Antibody Fv design against a DJ-1/PfpI domain protein

Target, a DJ-1/PfpI domain-containing protein from Agaricomycetes: MSTRKNVLFVFTSVDKNLLGNPSGWYLPEGAHPYYVLSPKHNITFASPKGPNPPVDSVSIDQFKDDDECVKFLGDSVAQKFLAEAKKLSDVNAKDYDAVLYVGGCITPRFPVHKRLEAEQASLNGFF

Starting Fv, with heavy (HC) and light (LC) chains each numbered sequentially: VH: QVQLQQPGAELVKPGTSMKLSCKASGYDFTISAMHWVKQRPGQGLEWIGMIEPRLGFTKYNENFKSKATLTVDKSSSTAYMQFSSLTSEDSAVYYCVRLDLGKPEDEKPEDYWGQGTTLTVSS VL: DIVLTQSPASLAVSLGQRATISCRASESLTDGTDTQFHWYQQKPGQPPKLLIFRGSTLDSGIPVRFSGSGSRTDFTLTINPVEADDVATYYCHQFFVLPPTFGSGTKLEIK

In silico complex, binder last:
Amino acid sequence: MSTRKNVLFVFTSVDKNLLGNPSGWYLPEGAHPYYVLSPKHNITFASPKGPNPPVDSVSIDQFKDDDECVKFLGDSVAQKFLAEAKKLSDVNAKDYDAVLYVGGCITPRFPVHKRLEAEQASLNGFF
Amino acid sequence: QVQLQQPGAELVKPGTSMKLSCKASGYDFTISAMHWVKQRPGQGLEWIGMIEPRLGFTKYNENFKSKATLTVDKSSSTAYMQFSSLTSEDSAVYYCVRLDLGKPEDEKPEDYWGQGTTLTVSS
Amino acid sequence: DIVLTQSPASLAVSLGQRATISCRASESLTDGTDTQFHWYQQKPGQPPKLLIFRGSTLDSGIPVRFSGSGSRTDFTLTINPVEADDVATYYCHQFFVLPPTFGSGTKLEIK
């Protein structure tokens, strides 16, 4: 049985894109890695402003047929971690074995990229 | 302690609409999806849909998309299911459920059921 | 939609004996790390009560005479020994994919 690691997810606190339109963290970038890593590791959520980092509402629409994204939205453990997200200034980096950044999406292939990063981190023990 | 309070019984006429309530207490209503489940007497259980209270996100079973509308009132921690145009096929027990069984293996599930509302659609 | 085929539909067992209930899924309920398959007990006039989650883990307060086994598509609920309080209908349930679905139920009786 592999040793559980402490993994920090850092969500964007930005709620608007560069054009001033509503934005936030991209739903599959949080949801997909969460379900890859949470069975095997201890997960902590943080953001620059702390609690309740804003999800990108457009991504909710885009991924309404993605089972993991839908489950994440209704997952009380994950949603409590978001509601109680640590303020990044209160985080000590040495308390964590790895950091995964969850930001806004600029390209269509971003969800696959974040899932692959989470899978690689799980396999490599973060090195 | 988590509680989901539902009226025990409702008797209505065909062709009407009505709204069933589910009042939640003992947890943060805004962080957990509310699910609705139908059970006809002596039959199995059917998932109707879910609503995430903070965002208002809904997902429906295709079989119920034209029958039910899920809403919440966050200020009263109450979930609602509204029926369109009731028929005798809608007679059943309806449960609201805090159904969160997708948790990691070493975490306890948060599975809580209301006592159910027995809906009877009769002329 | 994932169909859960439950057998038998009804089962009569003597007090103190073993009861075995089967549930087969039309598709695998795991991706190798997480199994979203569960067992519920329902007594007349009551909502379903979670017994076993993720195939084999007992919920808090459930007696150890209940056990679950199986993986992927084939799951078994075992009650050993059966007691009078176990008279109920038992349902399997999956939430691996949407829509979540339930088995048709197995009614357990004491003979």

All structures and effects here are computed by modelling and comparing interfaces, and none is measured.

Step 1. Note: LC L98A is expected to weaken the complex with the target greatly. LC L98, in CDR-L3, packs against target D67 and V70 on a helix, and its backbone hydrogen-bonds to D67. With alanine, no reliable binding pose emerges. Alanine keeps the backbone groups but loses most of the side chain, which suggests that the leucine's packing matters. The starting design stays.

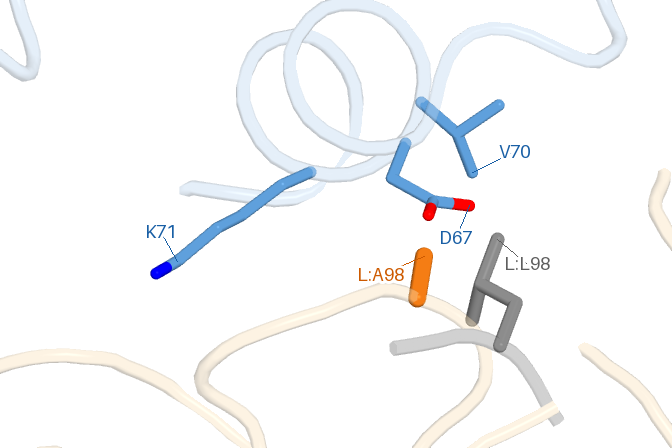
LC L98A beside target D67, V70 and K71, with the old side chain in gray, the new one in orange and target residues in blue. These views use one predicted model apiece and draw its polar contacts as dashes; a bond that most other predictions lack is treated as absent in the text.

Step 2. Scored HC K59Y. Predicted verdict: a large loss. HC K59, in CDR-H2, forms a salt bridge with target D65, hydrogen-bonds to the backbone of target K64 and rests against target V70. The variant cannot be placed with confidence. A rigid, neutral ring probably cannot stand in for a flexible chain that carries a positive charge to this loop. Lysine stays.

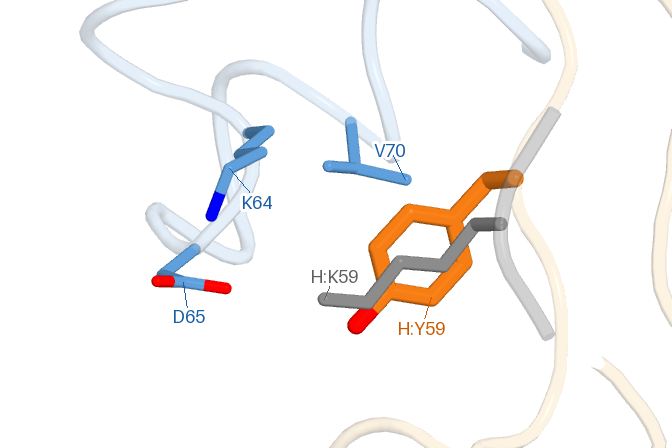
HC K59Y near target K64, D65 and V70.

Step 3. Carrying HC K59R and HC R98T, the binder is predicted to attach much less firmly. HC R98, in CDR-H3, only grazes target S76, and the double variant has no dependable pose. Arginine keeps the charge at HC 59, but its broader tip may fit the lysine's site poorly. Alternatively, losing HC R98 may unsettle CDR-H3. The two effects cannot be separated, and neither replacement is kept.

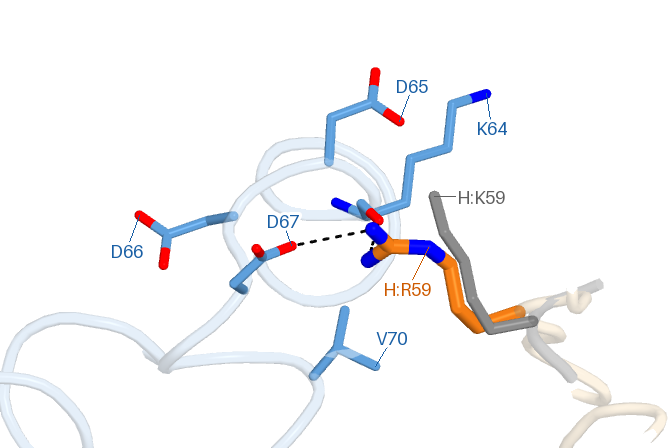
HC K59R with target K64, D65, D66, D67 and V70.

Step 4. Note: LC T33I is expected to strengthen the complex. In CDR-L1, threonine only brushes target P39, whereas isoleucine packs against both V36 and P39 of the target. A larger, nonpolar side chain plausibly suits this hydrophobic patch. Elsewhere, LC D34 comes to rest on target P39, HC I31 meets target S76, and HC A33 gains a backbone-to-backbone hydrogen bond with target G74. This becomes the best design so far.

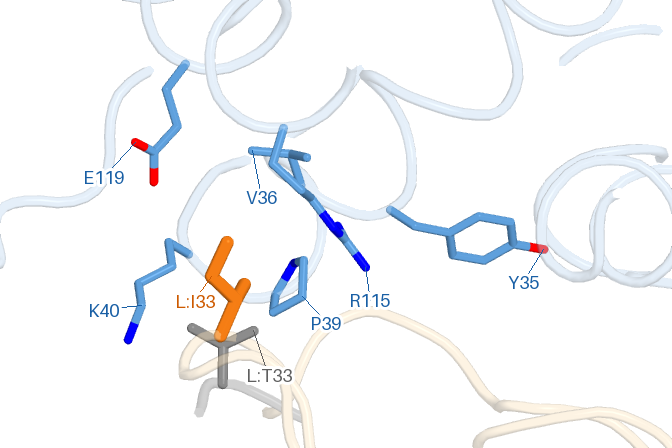
LC T33I with target Y35, V36, P39, K40, R115 and E119.

Step 5. Scored HC L55Y. Predicted verdict: a loss. The CDR-H2 leucine lightly touches target I60 and L73. Tyrosine packs against both, reaches target V55 and hydrogen-bonds to target Q79. These added contacts do not explain the result, though the ring may be awkward to accommodate here. Leucine stays.

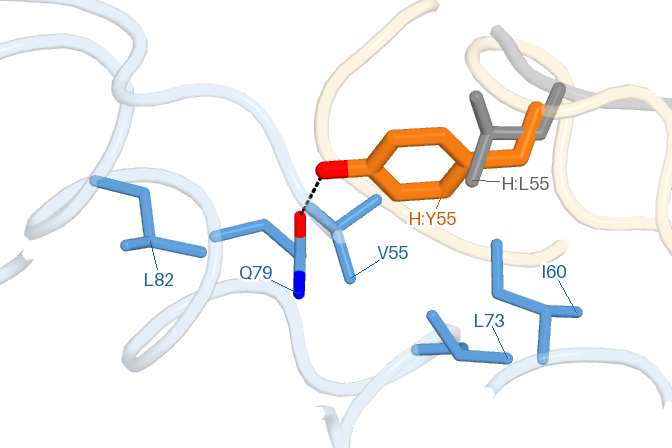
HC L55Y among target V55, I60, L73, Q79 and L82.

Step 6. Carrying HC D100E and HC E105T, the binder is predicted to attach more firmly. Both positions lie in CDR-H3. Like the aspartate, HC E100 packs on target S76, hydrogen-bonds to it and sits near the like charge of target D75. It lacks the aspartate's packing on D75 and its bond to the S76 backbone. HC E105 has no lasting contact, and threonine there just grazes target P39. Packing is also lost between HC K103 and target V77, LC I33 and target V36, and LC D34 and target P39. The contacts offer no clear reason for the gain, although shedding a negative charge may help near an acidic surface. Both replacements carry forward, with neither credited alone.

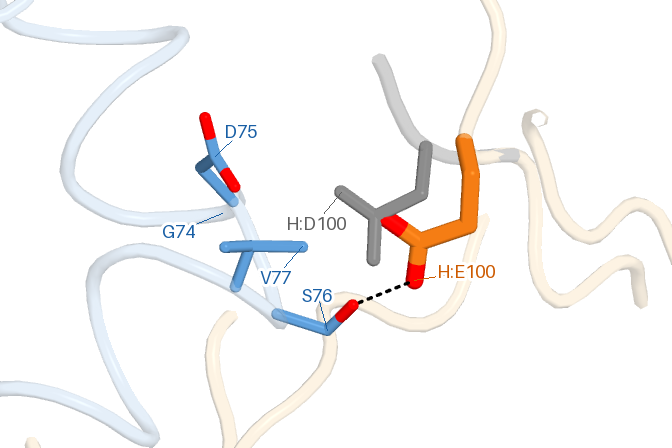
HC D100E beside target G74, D75, S76 and V77.

Step 7. Note: HC M50E with LC L98H is expected to weaken the complex greatly. Both original side chains pack against target V70, and LC L98 also contacts target D67. No trustworthy pose is found for the variant. Surrounding a valine with a charged group and a polar ring probably spoils its hydrophobic cover, though either replacement could be responsible. Both are dropped.

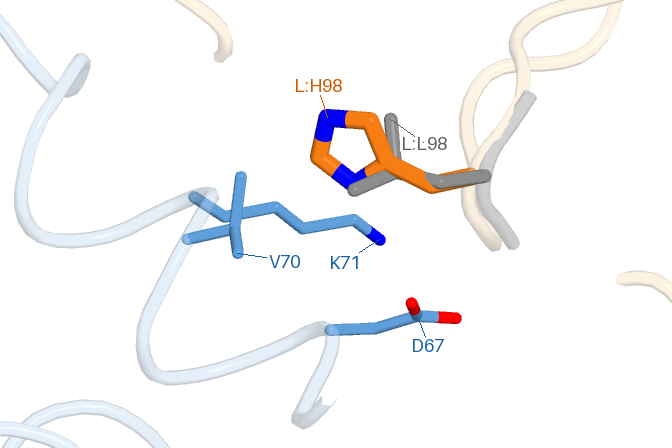
LC L98H, overlaid on the earlier design's pose, with target D67, V70 and K71.

Step 8. Scored HC I31F. Predicted verdict: a loss. The CDR-H1 isoleucine packs against target S76 and K80. Phenylalanine keeps both contacts, extends along the helix to target A83 and adds a backbone-to-backbone hydrogen bond with S76. As in step 5, an aromatic ring touches more of the target yet fares worse, and the contacts do not show why. Isoleucine stays.

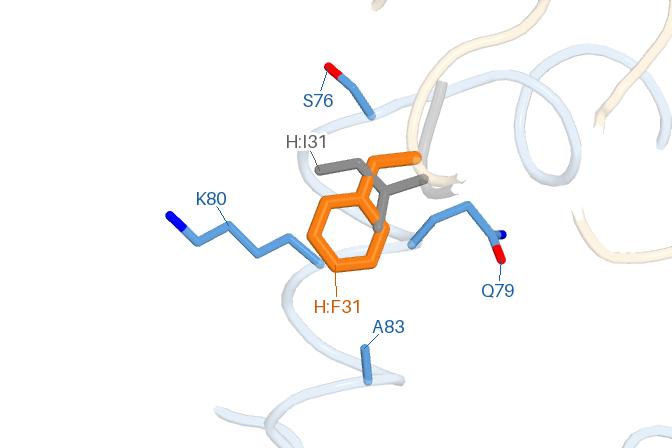
HC I31F along target S76, Q79, K80 and A83.

Step 9. Carrying LC I33A, the binder is predicted to attach much less firmly. Isoleucine packs on target P39, which alanine scarcely reaches. CDR-L3 changes too: LC L98 gains packing on target K71, but the backbone hydrogen bonds from LC F95 to target K71 and from LC L98 to target D67 disappear. Together with step 4, this suggests that nonpolar bulk at LC 33 helps seat the light chain. The best design so far keeps isoleucine.

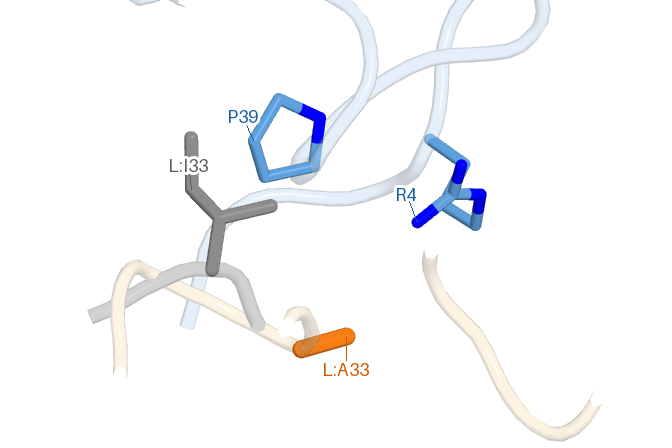
LC I33A near target R4 and P39, with the old binder overlaid on the new pose.

Step 10. Note: HC E52K with LC I33V is expected to weaken the complex greatly. HC E52, in CDR-H2, makes only slight contact with target L73, while LC I33 packs on target P39. The variant yields no reliable pose. The charge reversal may disturb CDR-H2, which already holds HC R54 and HC K59, and valine may be too short for P39. Neither effect is isolated, and neither replacement is kept.

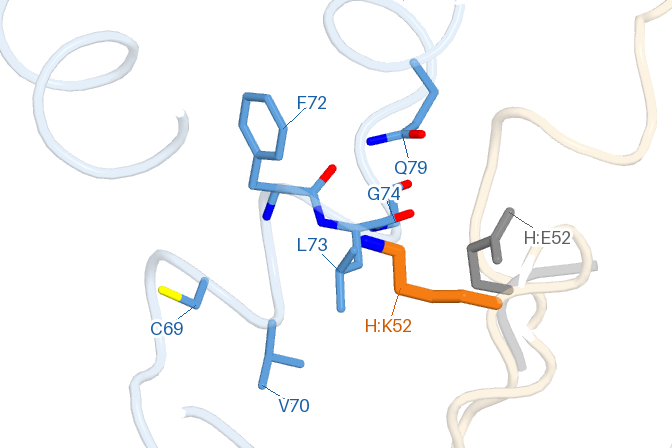
HC E52K, overlaid on the earlier design's pose, with target C69, V70, F72, L73, G74 and Q79.

Step 11. Scored LC F95K. Predicted verdict: a gain. The CDR-L3 phenylalanine packs on target K71 and hydrogen-bonds to it through its backbone, whereas lysine hardly meets it. Meanwhile, HC L101 gains packing on target K71 and a backbone-to-backbone hydrogen bond with target G74. HC L55 settles against target V55, and HC A33 loses its packing on G74. The benefit seems indirect, perhaps because removing the ring lets CDR-H3 sit closer to the helix. This is now the best design so far.

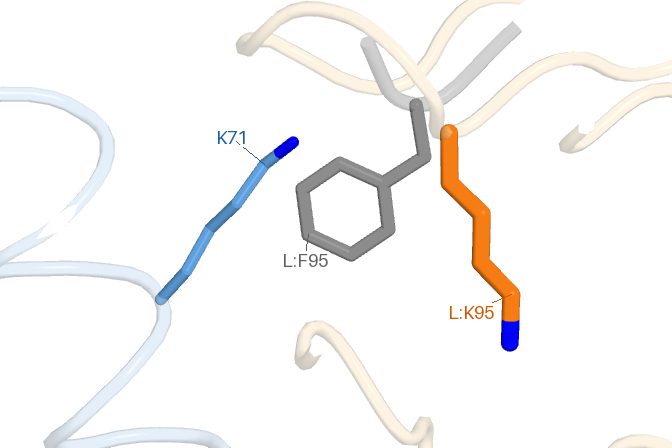
LC F95K beside target K71.

Step 12. Carrying HC A33G and HC G102Q, the binder is predicted to attach much less firmly. HC 33 only skims target G74 with either residue. HC G102 lies lightly against target Y35, K71, G74 and D75, and glutamine packs on Y35 and K71. HC P104 also gains packing on target S38. However, HC L101 loses both its hydrogen bond and its packing with target G74, and HC E100 loses a bond to the target S76 backbone, present again in the best design so far. A side chain at HC 102 may push the loop off the target, though HC A33G could contribute. Both are dropped.

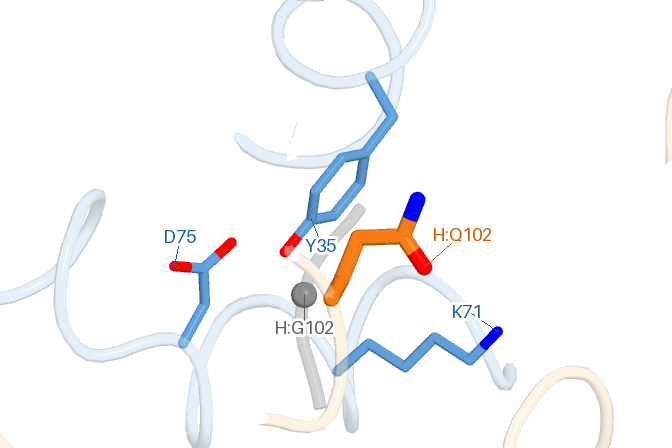
HC G102Q with target Y35, K71 and D75.

Step 13. Note: HC L55D is expected to weaken the complex greatly. Leucine now packs on target V55, and with aspartate no dependable pose is found. A carboxylate is probably costly to bury beside target V55, I60 and L73. Since tyrosine also fares worse, the site appears to prefer a medium-sized aliphatic side chain. Leucine stays.

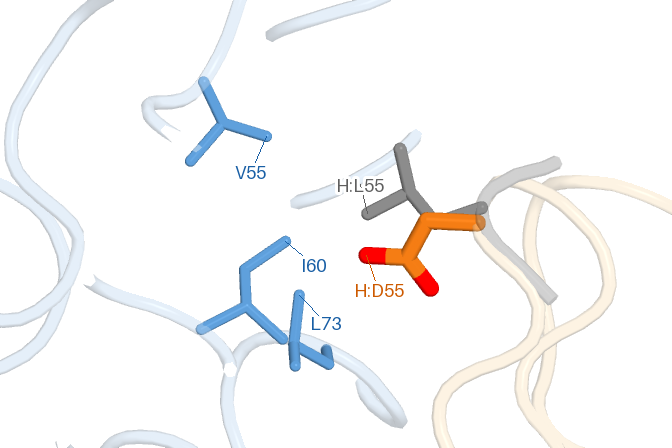
HC L55D, overlaid on the earlier design's pose, with target V55, I60 and L73.

Step 14. Scored HC P104Y with LC F96Y. Predicted verdict: a gain. Proline at HC 104 has no persistent contact, whereas tyrosine packs on target Y35 and P39. LC 96 keeps its backbone hydrogen bond to target K71 with either ring. HC K103 also gains packing on target E68 and K71 and a salt bridge with E68. The new CDR-H3 contacts are a plausible source of the gain, but the replacements are not tested separately. Both are kept.

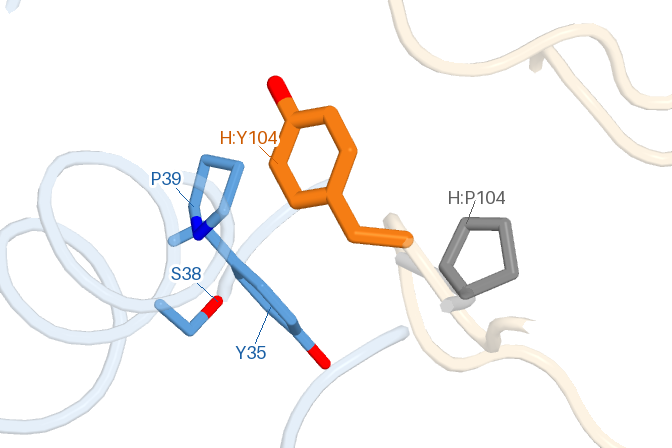
HC P104Y with target Y35, S38 and P39.

The best design overall carries HC D100E, P104Y and E105T, and LC T33I, F95K and F96Y. It has a confidently modelled interface and is predicted to bind far better than the starting design.

Final sequence: VH: QVQLQQPGAELVKPGTSMKLSCKASGYDFTISAMHWVKQRPGQGLEWIGMIEPRLGFTKYNENFKSKATLTVDKSSSTAYMQFSSLTSEDSAVYYCVRLELGKYTDEKPEDYWGQGTTLTVSS VL: DIVLTQSPASLAVSLGQRATISCRASESLTDGIDTQFHWYQQKPGQPPKLLIFRGSTLDSGIPVRFSGSGSRTDFTLTINPVEADDVATYYCHQKYVLPPTFGSGTKLEIK

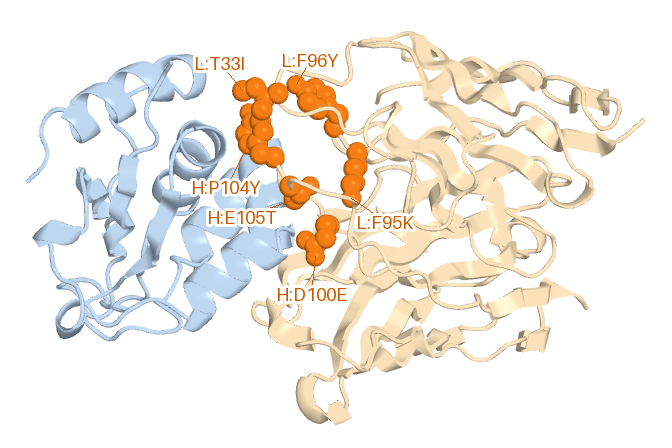
The final complex, with the target in pale blue, the binder in pale orange and the side chains that differ from the start as orange spheres.

Against this target, the predictions favor hydrophobic cover on the helix from D67 to G74, supplied by LC L98, HC F57 and HC L101. They favor positive charges opposite the target's acids, with HC K59 at D65 and HC K103 at E68. Hydrogen bonds complete the interface: the backbones of LC Y96, LC L98 and HC L101 meet target K71, D67 and G74, while HC E100 and HC R54 meet target S76 and Q79. Medium-sized aliphatic side chains suit HC 31, HC 55 and LC 33, although LC I33 is not among the main contacts of the final model. The Y35 and P39 patch of the target accepts an aromatic ring at HC 104, and lysine is preferred to phenylalanine at LC 95.

The predictions argue against alanine at LC 98 or LC 33, aromatic rings at HC 31, HC 55 or HC 59, and an acid at HC 55. On the weaker evidence of paired replacements, they also discourage polar substitutes for the hydrophobic residues around target V70, a charge reversal at HC 52 and added bulk at HC G102.